Engineer: A cysteine sits at the end of a helix in our target, the bacterial UPF0102 protein DCZ38_02115. The binder is a nanobody, numbered sequentially rather than by an antibody scheme.

Target: MLSSKQKIGKEIENLACAYLQQRGLRLIVANYPCKVGEVDLIMSDDQTLVFIEVRYRKNFNYGDGAATVDKNKQRRIIKAATYYLQECNLYDKVLCRFDIVAVSGVSKYELDWIKDAFWVKW

Starting binder: EVQLVESGGGLVQAGGSLRLSCVASGIISSPNSMAWYRQPPGNERDWVATIAAQFTVYADSVKGRFTVSRDNAKNTLYLQMNSLEPEDTATYYCWDFSNRIWGQGTLVTVSS

Analyst: Every structure and binding effect here is predicted, and none is measured. The starting binder has no reliable placement on the target.

Engineer: Is S to T at position 30 in the binder's CDR1, with F to D at position 55 in CDR2, an upgrade?

Analyst: No, it's a predicted downgrade. The step adds a methyl group and trades an aromatic ring for a negative charge. Neither version docks convincingly, so contacts can't explain it.

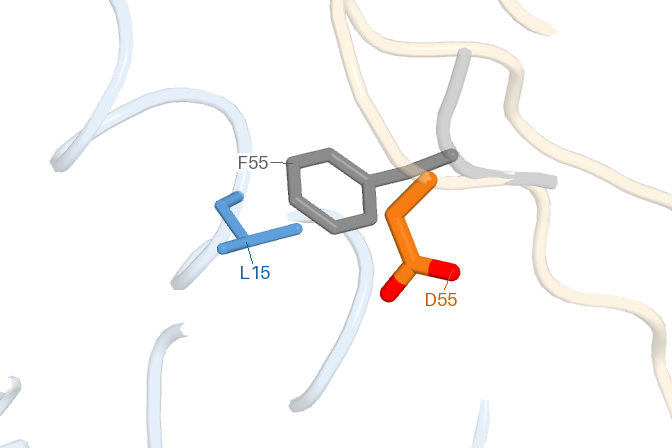
F to D at position 55 near target L15, with the old binder overlaid on the new pose; close-ups show old side chains gray, new ones orange and target residues blue. Only one of the repeated predictions is pictured each time, with dashes for its possible hydrogen bonds; some don't hold up in repeat predictions, and the text doesn't count them.

Engineer: How does F to M at position 55, with R to L at position 100 in CDR3, compare with the start?

Analyst: It is predicted to bind more weakly. A flexible chain replaces the ring and a positive charge goes, but the pose stays too uncertain to blame either.

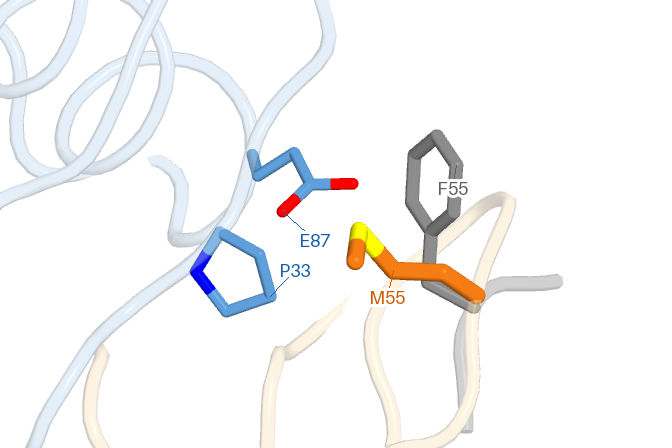
F to M at position 55 near target P33 and E87, with the old binder overlaid on the new pose.

Engineer: Is A to W at position 52, in CDR2, tolerated without loss of affinity?

Analyst: No, predicted affinity falls. The much larger side chain brings no dependable pose, leaving the cause open.

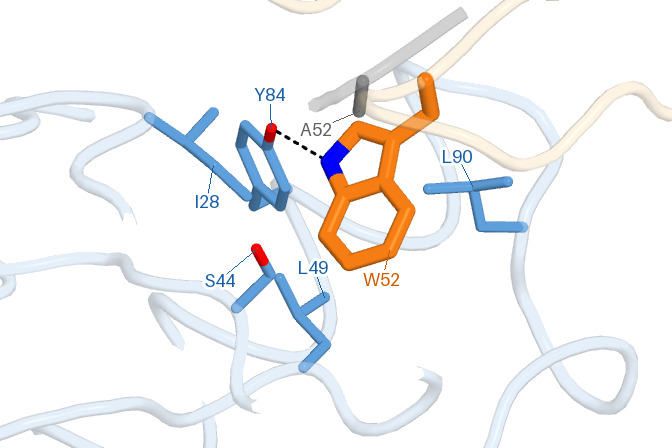
A to W at position 52, with target I28, L49, Y84 and L90.

Engineer: What's your verdict on F to W at position 55 with F to Y at position 97, in CDR3?

Analyst: Unfavourable; predicted binding goes down. Both positions stay aromatic and gain a hydrogen-bond donor, yet the binder still doesn't settle. The start remains the running best.

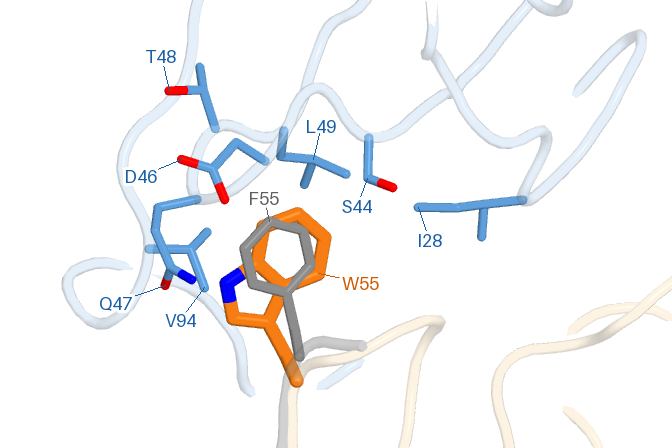
F to W at position 55, with target S44, Q47, L49 and V94.

Engineer: Rate F to H at position 97.

Analyst: Beneficial, by prediction, and it becomes the running best. The binder now takes a definite pose, with H97 lying against target E87 and the cysteine, C88, and hydrogen bonding to the E87 backbone. Histidine keeps a flat ring but adds nitrogens that phenylalanine lacks. Tyrosine's donor didn't help in the previous pair, so ring size or donor placement may matter.

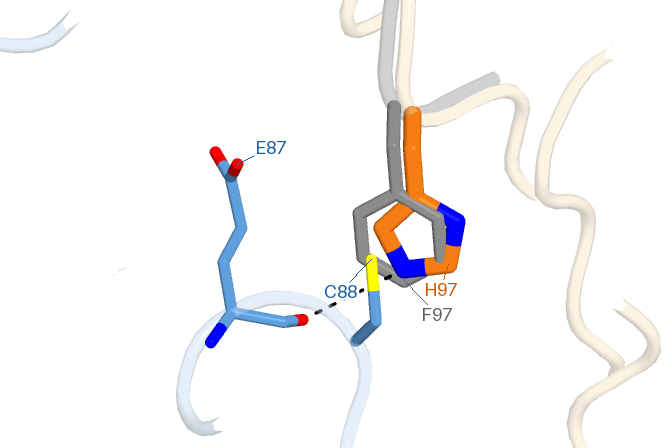
F to H at position 97, with target E87 and C88.

Engineer: Would A to I at position 52, with V to L at position 57, also in CDR2, be a gain or a loss?

Analyst: A large predicted loss. Binder A52 rests on target I28, and binder V57 on target L90 and K93. With both enlarged, the pose becomes unreliable. Crowding is plausible, though I can't say at which position.

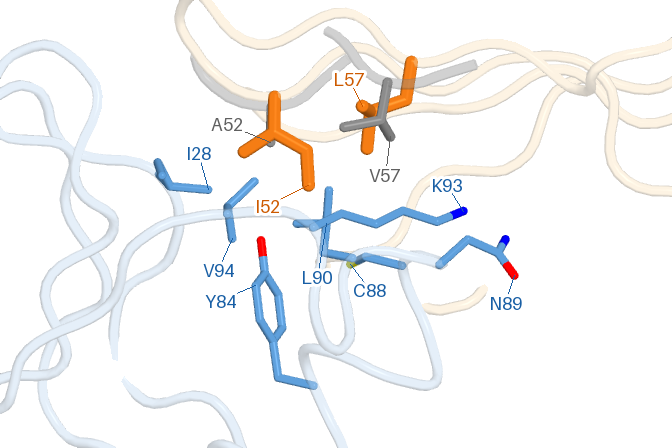
A to I at position 52 and V to L at position 57, with target I28, L90 and K93.

Engineer: Is Q to R at position 54, in CDR2, an upgrade over the running best?

Analyst: No, it's a steep predicted downgrade. Binder Q54 leans on target R26 and hydrogen bonds to the backbone of target D46. With arginine there is no clear pose. Giving up those contacts while bringing a positive charge toward R26 probably costs too much in this design.

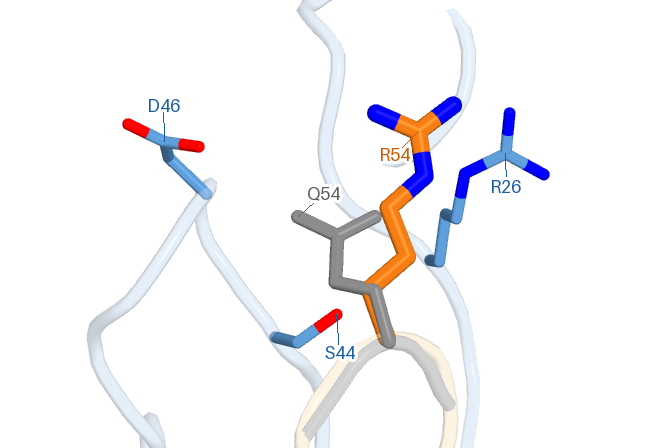
Q to R at position 54, with target R26, S44 and D46.

Engineer: How does the binder fare with T to Y at position 50, in CDR2, plus Q to R at position 54?

Analyst: It is expected to bind far more weakly. Binder T50 touches target C88 and hydrogen bonds to its backbone, and the variant has no trustworthy pose. The arginine does that much alone, so we learn little about tyrosine.

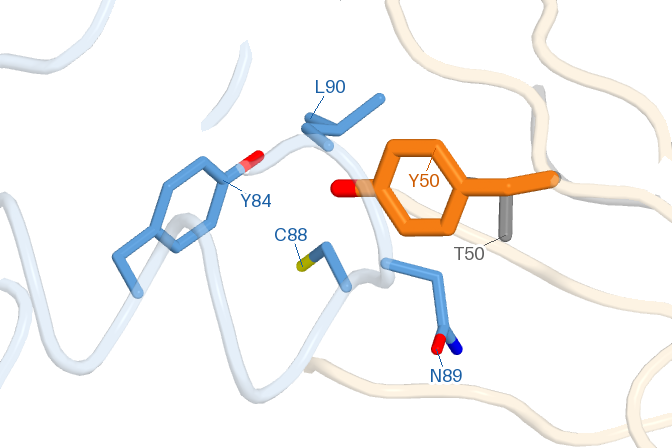
T to Y at position 50, with target Y84, C88, N89 and L90, the variant overlaid on the earlier design's pose.

Engineer: Is A to D at position 53, in CDR2, with F to I at position 55, tolerated?

Analyst: Yes, and predicted affinity even improves, so both enter the running best. Binder A53 only touches target I28. D53 keeps that contact, forms a salt bridge with target R26 and hydrogen bonds to target S44. Binder I55 gives up the phenylalanine's contacts with target S44 and T48 but retains Q47, L49 and V94.

Elsewhere, binder T50 reaches target L90, while binder H97 meets target Y84 and shifts its hydrogen bond from E87's backbone to its side chain. The charge pairing is an attractive explanation, but the replacements share the credit.

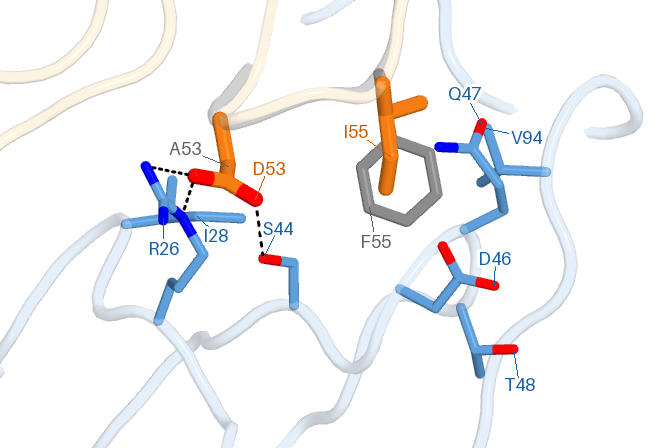
F to I at position 55 and A to D at position 53, with target R26, S44, Q47 and V94.

Engineer: Your verdict on T to I at position 50 with D to W at position 53?

Analyst: Unfavourable; computed binding drops and the pose shifts. Binder I50 has no hydroxyl for the target's C88 backbone and lies against K93 instead. Binder W53 finds target I28, Y84 and C88, abandoning R26 and S44. The binder's framework residues Y37 and W47 also lose target N89. New hydrophobic packing apparently doesn't repay the lost polar pairings.

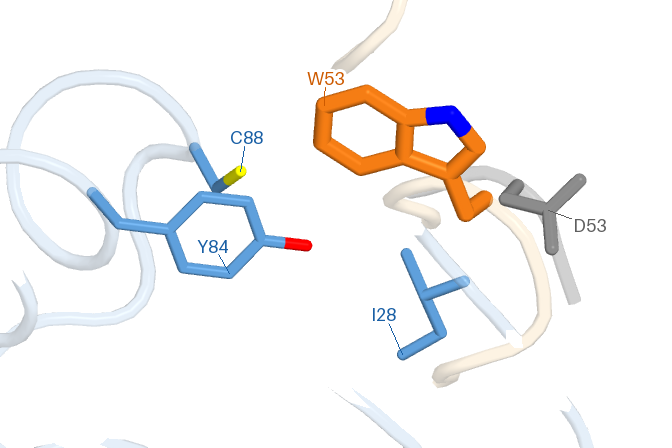
D to W at position 53, with target I28, Y84 and C88, the old binder overlaid on the new pose.

Engineer: Rate S to N at position 30 with Q to G at position 54.

Analyst: Harmful, the prediction says. Binder position 30 only grazes the target either way, and Q54 now just brushes target R26 and Q47. G54 makes a backbone hydrogen bond to Q47, and binder S33 gains one to target Y84, so the contacts don't explain the decline. Glycine may loosen the loop.

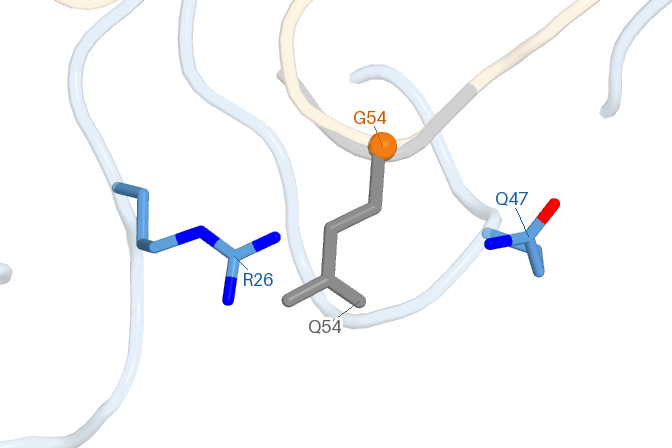
Q to G at position 54, with target R26 and Q47.

Engineer: N to P at position 32, in CDR1, with A to V at position 52: gain or loss?

Analyst: A predicted gain, and both join the running best. Binder N32 hardly reaches target I28, whereas P32 sits against it. Binder V52 keeps I28 and adds target L90. Compact nonpolar side chains seem to suit this patch, and proline may stiffen its loop, though I can't separate their effects. The gain comes despite binder H97 losing target Y84 and E87.

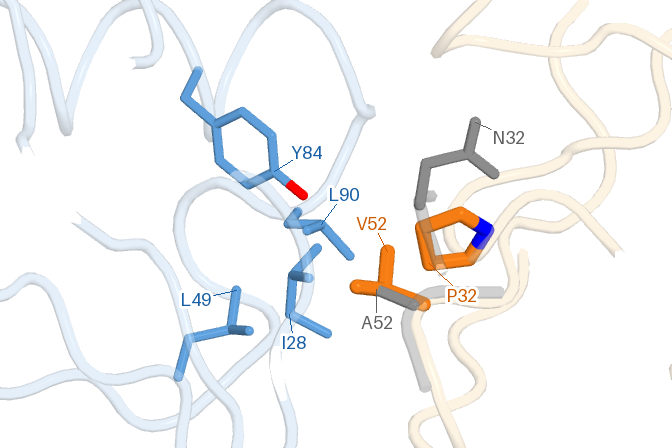
A to V at position 52 and N to P at position 32, with target I28, L49, Y84 and L90.

Engineer: Is S to N at position 30, by itself, an upgrade?

Analyst: No, it's a predicted sideways move, and the running best stays. Neither side chain holds a contact with the target. That points toward glycine as the problem in the earlier pair, although the background has changed.

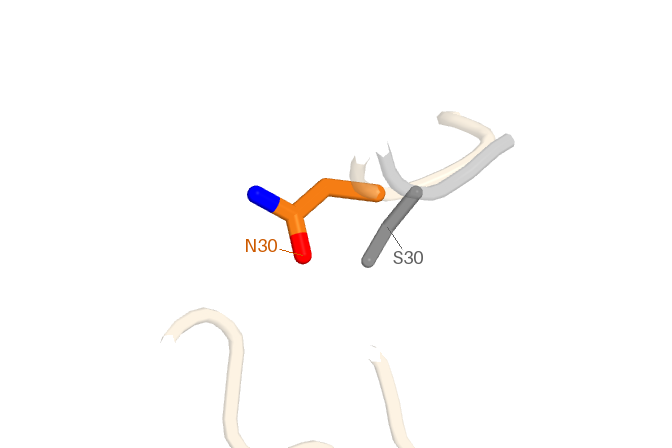
S to N at position 30, with no target residue close enough to draw.

Engineer: How does Q to R at position 54, with V to G at position 57, compare with the running best?

Analyst: It is modelled to bind about the same, so it isn't kept. Binder R54 comes near the like charge of target R26. Binder G57 loses target K93 and only skims L90, which binder V52 also releases. In return, binder D60 forms a salt bridge with K93, and binder I55 reaches target T48. Those gains may compensate, and arginine may cost less now that Q54 contributes so little.

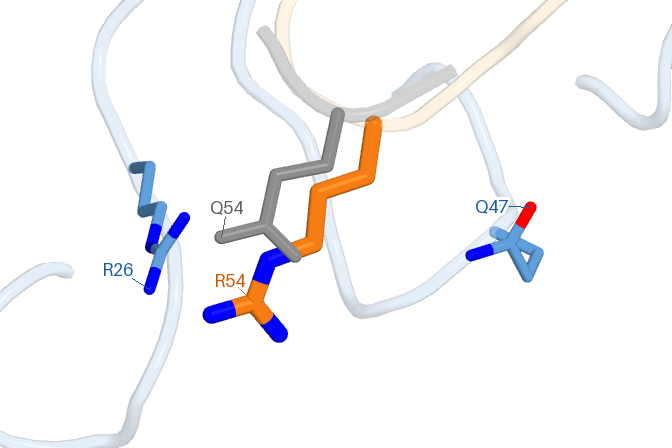
Q to R at position 54, with target R26 and Q47.

Engineer: Is D to G at position 53, with I to L at position 55, tolerated?

Analyst: No, predicted affinity falls sharply. Binder G53 has no side chain for the salt bridge to target R26 or the hydrogen bond to S44. Binder L55 keeps target Q47 but loses L49 and V94. Polar and hydrophobic contacts go together, so either could be responsible.

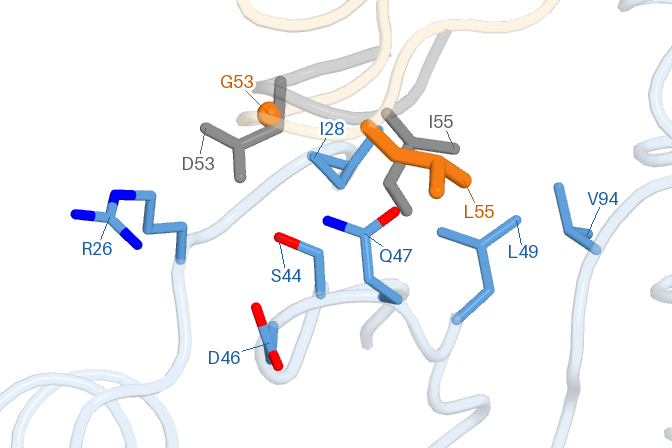
I to L at position 55 and D to G at position 53, with target R26, S44, Q47, L49 and V94.

Engineer: Your verdict on T to H at position 50 with I to L at position 55?

Analyst: Strongly unfavourable; predicted binding goes well down. Binder H50 keeps the hydrogen bond to the target's C88 backbone but packs against C88 instead of L90. Binder L55 again misses target V94. Binder H97 trades C88 for a hydrogen bond to target E87, while binder Y37 loses target N89 and binder W47 loses target K93. Leucine features in both these large losses, hinting that isoleucine's branching fits better, but it never appears alone.

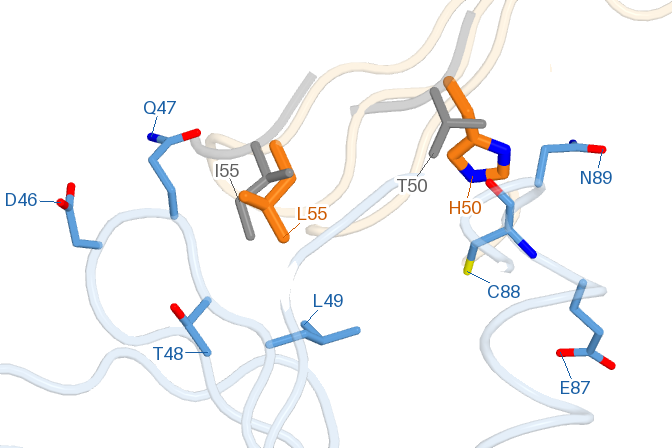
I to L at position 55 and T to H at position 50, with target Q47, L49, C88 and N89.

Engineer: Rate I to D at position 28 in the binder's CDR1.

Analyst: Neutral, most likely, going by the prediction, and it isn't carried forward. Neither residue engages the target steadily, which probably explains why such a different side chain matters so little.

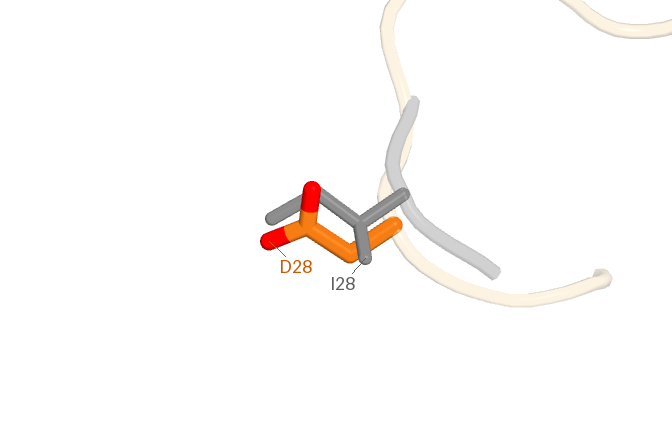
I to D at binder position 28, with no target residue close enough to draw.

Engineer: Which design is best overall?

Analyst: The one carrying P32, V52, D53, I55 and H97. It is predicted to bind far better than the start, with a confidently modelled interface.

Final binder: EVQLVESGGGLVQAGGSLRLSCVASGIISSPPSMAWYRQPPGNERDWVATIVDQITVYADSVKGRFTVSRDNAKNTLYLQMNSLEPEDTATYYCWDHSNRIWGQGTLVTVSS

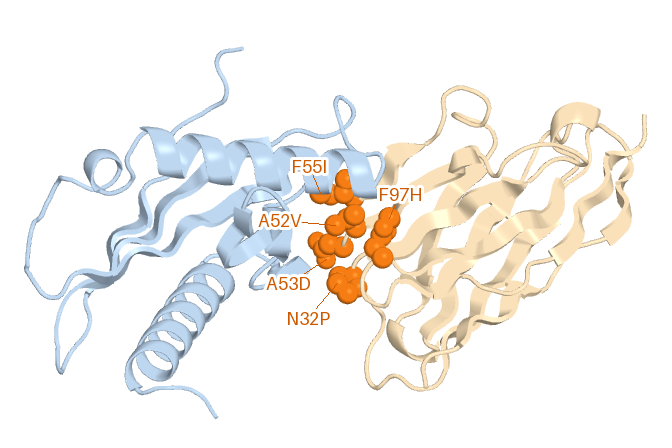
The final complex, with the target pale blue, the binder pale orange and side chains differing from the start as orange spheres.

Engineer: So what does this target want from a binder?

Analyst: The predictions favor compact hydrophobic side chains with well-placed polar partners. Binder P32 and V52 cover target I28, I55 meets target Q47, L49 and V94, and V57 rests on target L90 and K93. Position 53 suits an acid that pairs with target R26 and S44.

Around the helix end, they favor histidine at binder position 97 against C88, and a small hydrogen-bond donor, T50, for the C88 backbone. Binder R100 forms a salt bridge with target E87, while framework Y37 hydrogen bonds to target N89 and W47 lies against N89 and K93.

They discourage bulk at binder positions 50 and 52, removing the acid at 53 and leucine at 55, though most of that evidence comes from paired replacements. Arginine at 54, beside target R26, is at best neutral, and the replacements at binder positions 28 and 30 offer no predicted gain.